Student: The target is the UPF0122 protein H9668_08720 from Bacillota.

Target sequence: MAKDYTIAYLLDLYGPALTEKQRNLVDYYYNEDLSLSEISENEGITRQGARDSIKRAENQLREWEDKLGLLRQRQRREEAAGRLQTAASQALVLLGQPGREAEVRARLREILQTAEGLQEPAPGTGM

Starting minibinder: MDYSSLSVEELLRAREEAARSGRLSPEEARMFMSLVLAQFKEDIEEMARSGDSEEVQVAEGVRQILARAKREGNVSGFMRVAADYILR

Modelled complex:
């Protein structure tokens, strides 16, 4: 009943690895926000057939994410960018204040640790 | 266990089990990476050779997905190696 709009992000990443029919149905449902009735009319299939096909396509997209982890990696990169920006901004504020060298060094160490973490695969991804 | 006969999914599950048991050495992690990459590349190549136009399209789609991820920098160290290996 409720749409999981995470599927729209997966479709953007993995759409080329779906069949044309799967891609069209998921695009109608999640990007065009059509009802199952509208989709069934557009495609000349039953409402149940549209539901079943969309569910199979959703499962295929999730399987590609399980294997490749591109959405999870995108999210990890966005989180890391935020941490890098924060640590760098804090280091710049501390720079030039006498006696704050240890704090600057701690922020630089945090930056290095964050960057090193991005060399590893996301937890739970296959590849 | 004979890992050479396992699917990509089975290899990934075996890697997770090794990690969950508290033991996945760097050497074991590299072994699983090599096995997964080899099997995944073989799977994509089989789809490309299948004679089924939809399977051929999906195989090309996966290559497009990896090329895009590499170009956009949306790859981990593992995915960078995978993309380079599969796209060759």
């Amino acid at each position: 009943m409720a749409k999981d709009y995470t599927i729209a992000y997966l479709l953007d990443l993995y759409g080329p690895a779906l069949t044309e029919k799967q891609r069209n149905l998921v695009d109608y449902y999640y990007n065009e926000d059509l009802s199952l009735s509208e989709i069934s009319e557009n495609e000349g299939i039953t409402r149940q057939g549209a539901r079943d096909s969309i569910k199979r396509a959703e499962n295929q997209l999730r399987e590609w994410e399980d294997k490749l982890g591109l959405l999870r990696q995108r999210q990890r990169r966005e989180e890391a960018a935020g941490r890098l920006q924060t640590a760098a901004s804090q280091a710049l504020v501390l720079l030039g204040q006498p006696g704050r060298e240890a704090e600057v060094r701690a922020r630089l160490r945090e930056i290095l640790q964050t960057a090193e973490g991005l060399q590893e695969p996301a937890p739970g991804t296959g590849m | 266990m004979d890992y050479s006969s396992l699917s990509v999914e089975e290899l990934l599950r075996a890697r997770e089990e090794a990690a969950r048991s508290g033991r996945l050495s760097p050497e074991e992690a590299r072994m699983f990476m090599s096995l997964v990459l080899a099997q995944f590349k073989e799977d994509i190549e089989e789809m490309a050779r299948s004679g089924d136009s939809e399977e051929v399209q999906v195989a090309e789609g996966v290559r497009q997905i990896l090329a895009r991820a590499k170009r956009e920098g949306n790859v981990s160290g593992f995915m960078r190696v995978a993309a380079d290996y599969i796209l060759r």

All structures and outcomes here are computed predictions, untested by experiment.

True or false: swapping the binder's Glu72→Lys weakens predicted binding.

Tutor: True, and by a lot. Glu72, in the binder's third helix, only grazes the target's Arg77, yet with lysine the model cannot place the binder reliably. A positive charge near that arginine may be unwelcome. The starting design remains our template, the design each new variant builds on and is compared with.

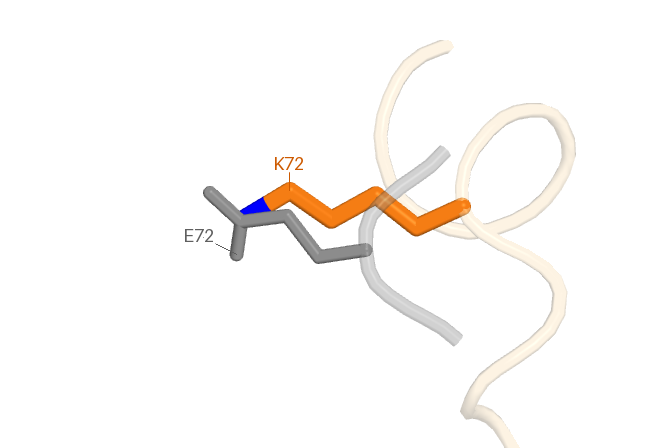
Close-up of Glu72→Lys with the old side chain gray and the new one orange; target residues, blue in these views, are too distant to be drawn here. Each close-up shows one of several predicted models, with close polar atoms joined by dashes; the text follows the consensus of the predictions, so the two can differ.

Student: Rate Phe40→Leu together with Phe78→Tyr: helps, hurts, or neutral?

Tutor: The pair is predicted to help. Phe40, in the second helix, lay against the target's Trp64, Leu68 and Met127, while leucine just brushes Trp64, Lys67 and Leu68. In the fourth helix, Tyr78 keeps no lasting hold where phenylalanine met the target's Pro121 and Met127. The binder's Val8 gains the target's Lys67, but its Asn74 loses hydrogen bonds. These contacts don't explain the gain, and neither swap can be credited alone. Both enter the template.

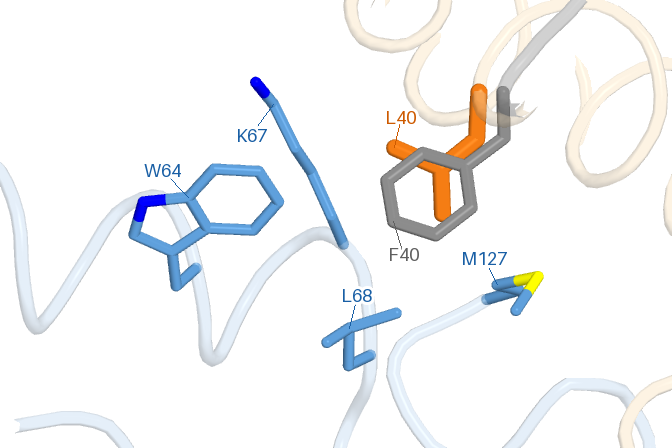
Phe40→Leu with the target's Trp64, Lys67, Leu68 and Met127.

Student: Is the Ile65→Lys variant a stronger binder?

Tutor: No, it is predicted to be far weaker, with no dependable arrangement on the target. Ile65, in the third helix, nestles against the target's Tyr14, Pro16 and Ala17. That largely nonpolar patch is probably a costly place to bury a charge.

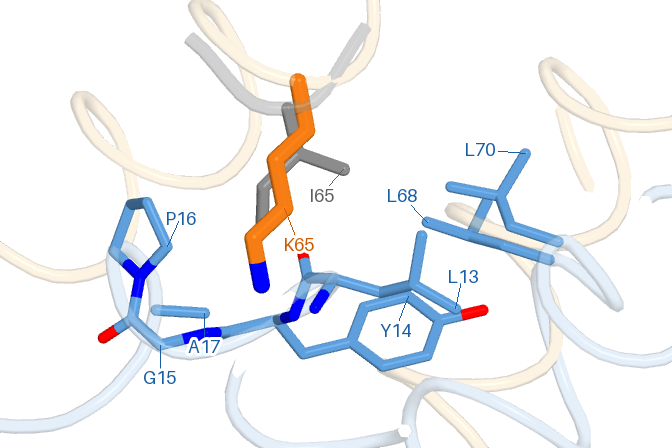
Ile65→Lys overlaid on the template's pose, with target residues including Tyr14, Pro16 and Ala17.

Student: Does Arg15→Val make a weaker or stronger partner for the target?

Tutor: Much weaker, the prediction suggests. Arg15, in the first helix, makes only glancing contact with Met127 at the end of the target's tail, but with valine the complex becomes uncertain. So light a contact doesn't account for the loss, though valine's poor fit in helices could contribute.

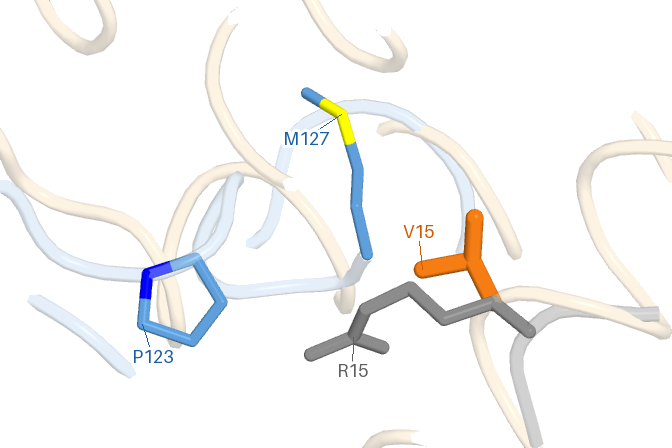
Arg15→Val overlaid on the template's pose, with the target's Pro123 and Met127.

Student: True or false: the Ile65→Leu variant is expected to bind less tightly than the template.

Tutor: True, it is modelled as less tight. Leucine keeps the target's Tyr14 but lets go of Pro16 and Ala17. The binder's Arg68 also loses its salt bridge and hydrogen bond to the target's Asp12, although the binder's Val62 and Arg15 pick up contacts. Leucine does less harm than lysine, which suggests that this patch needs a nonpolar side chain and prefers isoleucine's branching.

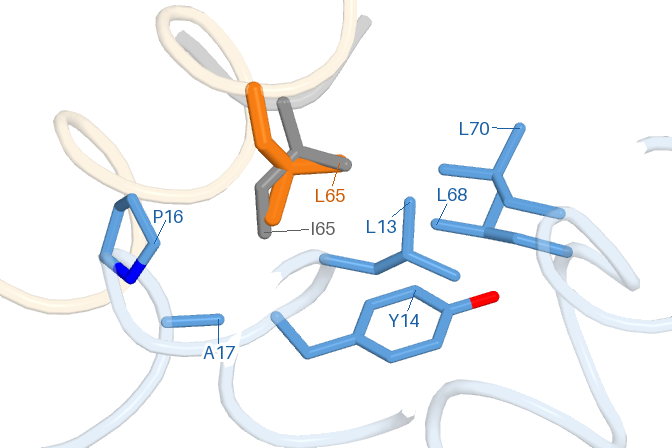
Ile65→Leu with target residues including Tyr14, Pro16 and Ala17.

Student: How would you rate Glu54→Asn: helpful, harmful, or neutral?

Tutor: Harmful, by the prediction. Both side chains rest against the target's Thr19 from the binder's third helix, so the contacts offer no explanation. Glutamate's charge or its greater comfort in a helix might matter.

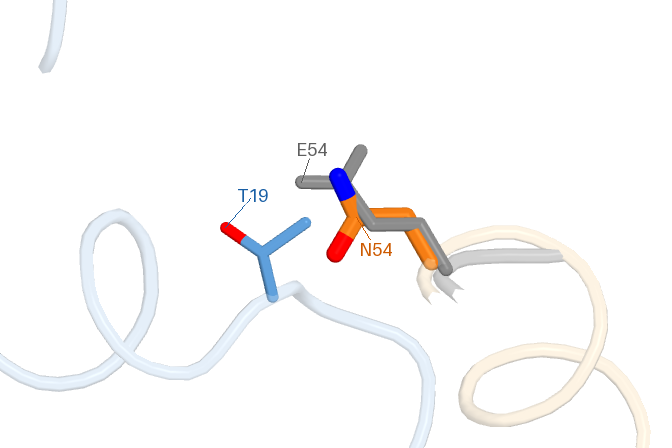
Glu54→Asn with the target's Thr19.

Student: Does Arg15→Phe give a stronger binder?

Tutor: No, the computed binding is far weaker. Arginine's light touch on the target's Met127 is gone, and the ring finds no stable partner. Both a small and a large nonpolar residue now fare badly here, hinting that arginine's charge or polar tip matters.

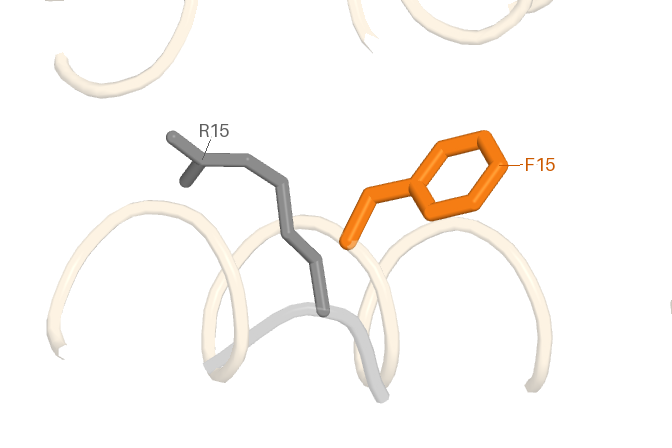
Arg15→Phe with the template laid onto the variant's pose and no target residue near enough to draw.

Student: Is the Gly61→Asp variant a weaker or stronger partner?

Tutor: Far weaker, it appears from the model, which settles on no trustworthy complex. Gly61 lies in the third helix, skimming the target's Pro16 and Ala17. Having no side chain probably lets the helix come close to that loop, whereas aspartate adds both bulk and charge.

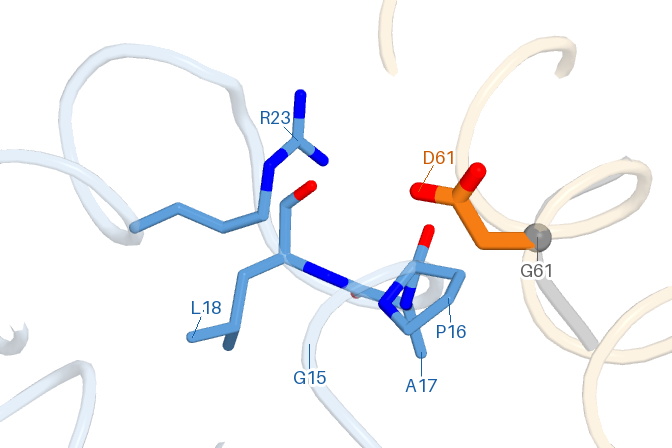
Gly61→Asp overlaid on the template's pose, with target residues including Pro16, Ala17 and Leu18.

Student: True or false: Leu12→Ile loosens predicted binding.

Tutor: True, it does. Leu12, in the first helix, lightly touches the target's Asp66, Lys67 and Gly126, while isoleucine leans on Lys67 alone. One firmer contact may not make up for the wider reach, and isoleucine's branch next to the backbone suits a helix somewhat less.

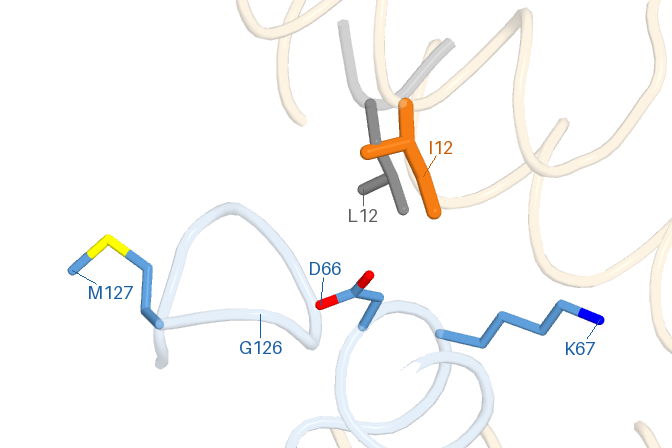
Leu12→Ile with the target's Asp66, Lys67, Gly126 and Met127.

Student: Rate Arg15→Phe combined with Gln57→Glu: helps, hurts, or neutral?

Tutor: It hurts badly in the prediction. The binder shifts, and neither new residue stays in contact with the target. Gln57, in the third helix, had hydrogen-bonded to the backbone of the target's Pro16 and Leu18, and glutamate cannot donate such bonds. But Arg15→Phe is very damaging alone, so we can't tell what Gln57→Glu costs.

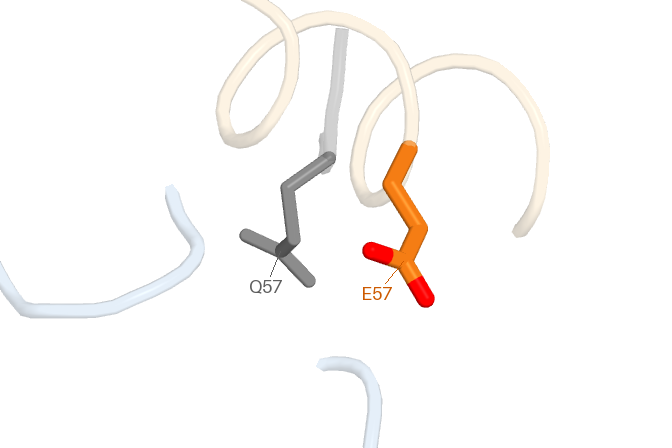
Gln57→Glu with the template laid onto the variant's pose and no target residue near enough to draw.

Student: Is the Ser76→Asp variant a stronger binder?

Tutor: No, it is expected to be much weaker, and its position on the target is unresolved. Ser76 sits in the loop before the binder's fourth helix and just reaches the target's Gln73. That says little about the cause, though a charge might disturb the loop or the nearby target tail.

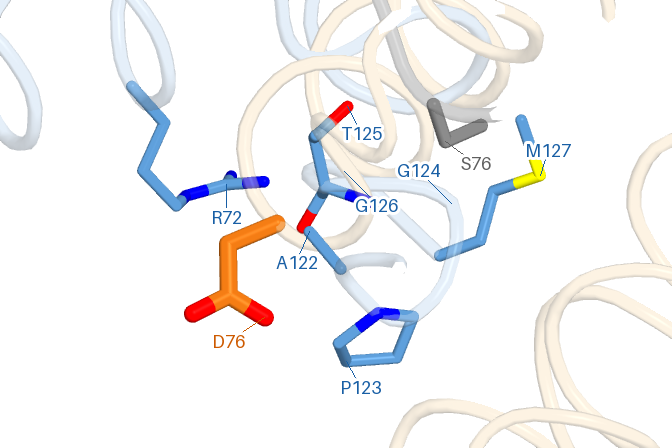
Ser76→Asp overlaid on the template's pose, with the target's Arg72 and its tail from Ala122 to Met127.

Student: Weaker or stronger with Leu40→Ile?

Tutor: Weaker, the model suggests. Leucine brushes the target's Trp64, Lys67 and Leu68, while isoleucine presses on Lys67 only. New contacts appear elsewhere, including the binder's Arg15 and Arg30 with the target's tail, yet the variant still falls behind. Reaching the nonpolar Trp64 and Leu68 may count for more.

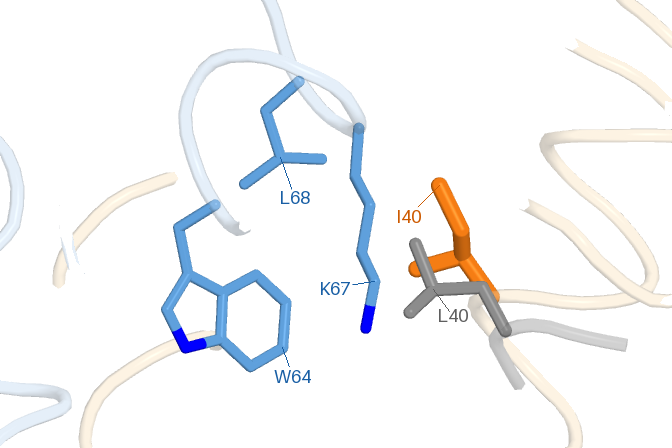
Leu40→Ile with the target's Trp64, Lys67 and Leu68.

Student: True or false: the binder's Arg68→Leu swap gives less tight binding in the model.

Tutor: True, far less tight, and no convincing complex emerges. From the third helix, Arg68 forms a salt bridge with the target's Asp12 and a hydrogen bond to its backbone. Leucine can make neither. Those bonds seem to outweigh any repulsion from the target's nearby Arg74.

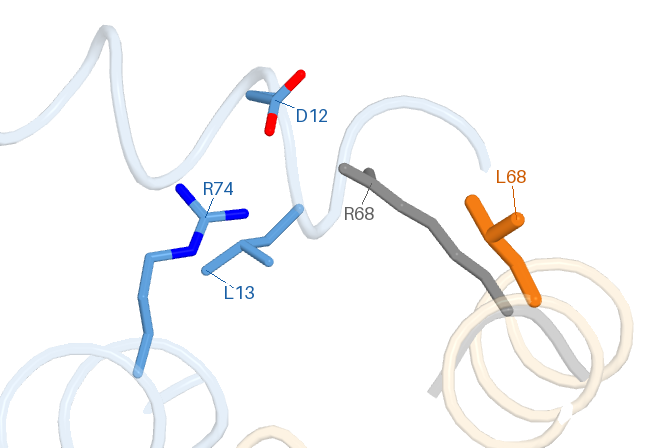
Arg68→Leu overlaid on the template's pose, with the target's Asp12, Leu13 and Arg74.

Student: Does Val75→Tyr help, hurt, or make no difference?

Tutor: It is about neutral in the prediction. Valine, in the loop before the fourth helix, hardly meets the target's Gln73. Tyrosine lies against both Leu70 and Gln73, and the binder's Ser76 gains a hydrogen bond to Gln73. There seems to be room for a ring but no clear reward, so the template keeps valine.

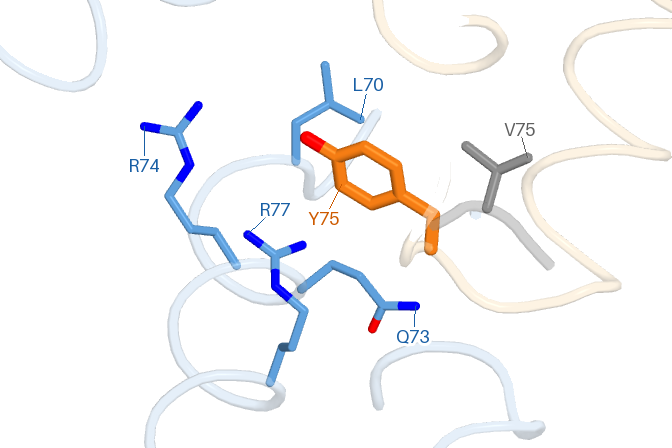
Val75→Tyr with the target's Leu70, Gln73, Arg74 and Arg77.

Student: Is the Met79→Gln variant a stronger binder?

Tutor: Yes, it is predicted to be stronger. Met79, in the fourth helix, rested on the target's Met127. Glutamine instead hydrogen-bonds to the backbone of the target's Leu68 and fits against Leu70 and Gln73. Its amide probably helps by satisfying a backbone group while keeping a similar reach. The binder's Leu12 also settles onto the target's Asp66 and Lys67, though its Glu9 comes near the like-charged Glu63. Gln79 joins the template.

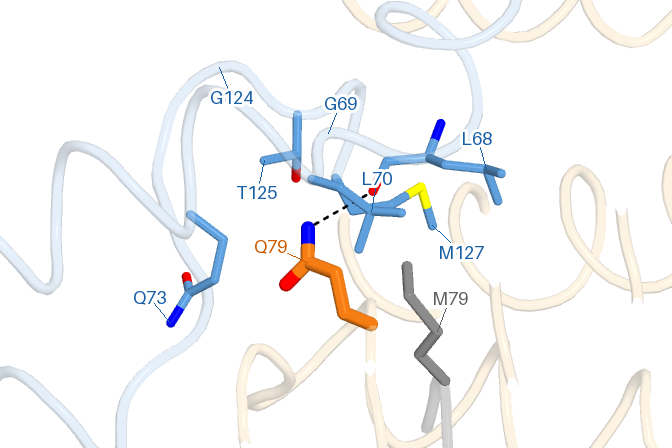
Met79→Gln with target residues including Leu68, Leu70, Gln73 and Met127.

Student: Does Gly61→Val make a weaker or stronger partner?

Tutor: A much weaker one, judging by the model, which again cannot place the binder with confidence. Glycine passes close to the target's Pro16 and Ala17. Since uncharged valine fares as poorly as aspartate, lack of space is the likelier explanation for both.

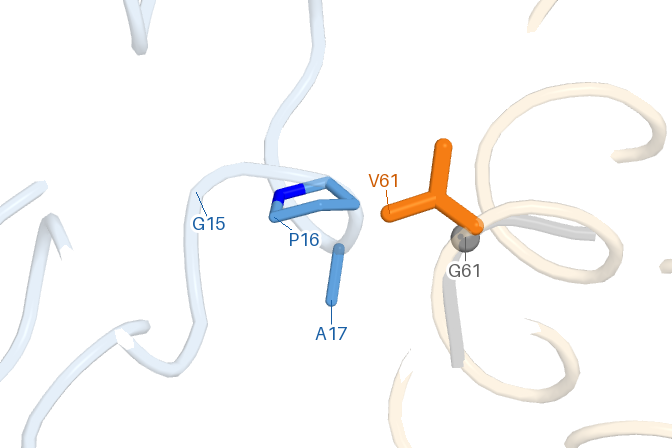
Gly61→Val overlaid on the template's pose, with the target's Gly15, Pro16 and Ala17.

Student: True or false: the Arg15→Leu variant is predicted to bind less tightly than the template.

Tutor: True, its computed binding is weaker. In the current template, Arg15 hydrogen-bonds to the backbone of the target's Gly126 and lies along Gly126 and Met127. Leucine holds neither. The binder shifts, losing Glu9's salt bridge to the target's Lys67 and Val36's contact with the target's Met127. Leucine suits helices well, so the shared problem with valine and phenylalanine is probably the loss of arginine's long, charged side chain.

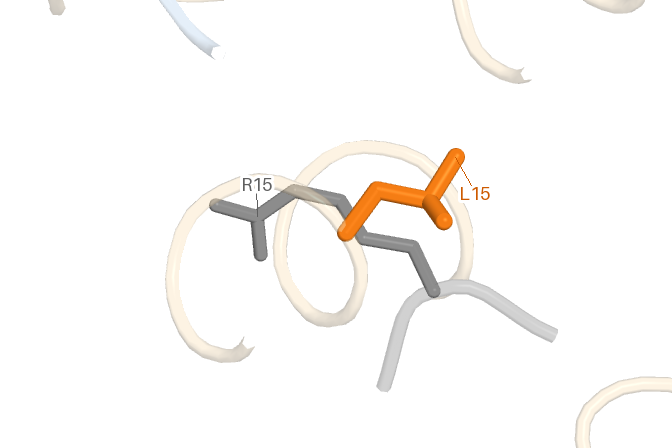
Arg15→Leu with the template laid onto the variant's pose and no target residue near enough to draw.

Student: Rate Gln64→His: helps, hurts, or neutral?

Tutor: Neutral, as far as the prediction can tell. Glutamine, in the third helix, grazes the target's Pro16, and histidine sits more fully against it. Rings often pair well with proline, but this contact seems to add little. The template keeps Gln64.

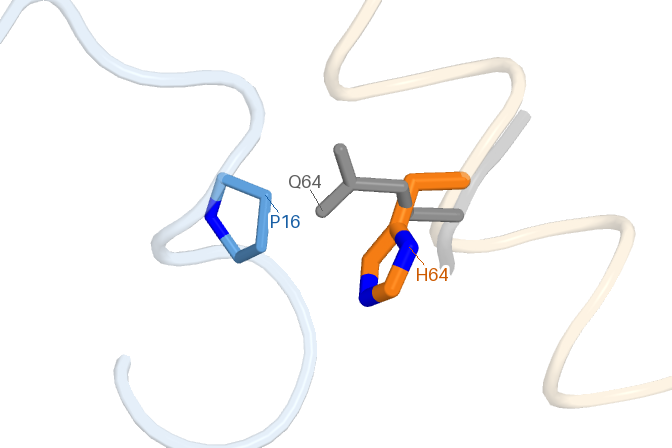
Gln64→His with the target's Pro16.

Student: Is the Met33→Tyr variant a stronger binder?

Tutor: Yes, stronger in the model. From the second helix, Met33 reached only the target's Met127, while tyrosine spans Pro121, Gly126 and Met127. Its broad ring plausibly gives the tail a surface to lie on. The binder's Arg15 gains a hydrogen bond to the backbone of the target's Thr125, and its Gly77 gains one to the target's Gln119. The binder's Tyr78 trades the target's Lys67 and Leu68 for Pro121, and its Val36 loses Met127. Tyr33 is carried forward.

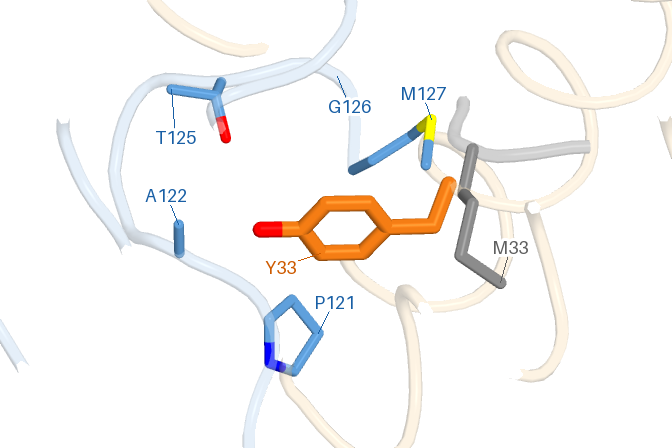
Met33→Tyr with the target's Pro121, Ala122, Thr125, Gly126 and Met127.

Student: Which design comes out best overall?

Tutor: That last variant, carrying Met33→Tyr, Phe40→Leu, Phe78→Tyr and Met79→Gln. It is predicted to bind far better than the starting design, with a confidently modelled interface.

Final sequence: MDYSSLSVEELLRAREEAARSGRLSPEEARMFYSLVLAQLKEDIEEMARSGDSEEVQVAEGVRQILARAKREGNVSGYQRVAADYILR

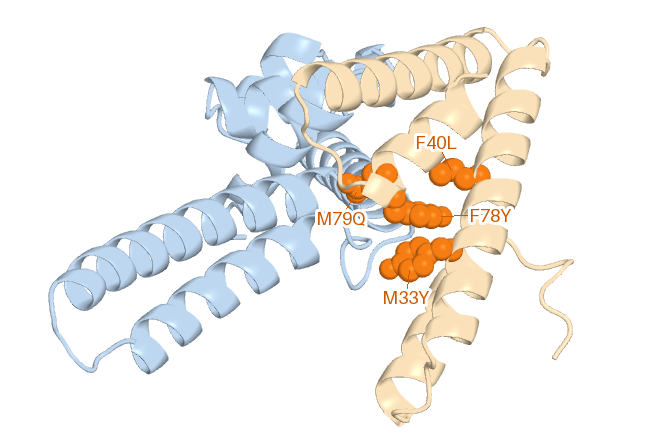
The final complex, with the target pale blue, the binder pale orange and the side chains that differ from the start as orange spheres.

Student: So what does this target want from a binder?

Tutor: The predictions favor a closely fitted third helix. That means isoleucine at binder position 65 against the target's Tyr14, Pro16 and Ala17, glycine at 61 to leave room, and arginine at 68 to pair with the target's Asp12. Glutamate is preferred to asparagine at 54, and Gln57 offers a hydrogen bond to the target's backbone, though its value is not isolated.

Around the target's Lys67 and Leu68, they favor leucine over isoleucine at binder positions 12 and 40, and a hydrogen-bonding glutamine at 79. For the target's tail, they favor a broad aromatic side chain at binder position 33 and arginine at 15.

They argue against adding bulk at binder position 61, lysine at 65 or 72, aspartate at 76, and nonpolar replacements for Arg15 or Arg68. Extra contact alone, as with rings at binder positions 64 and 75, brings no clear predicted benefit.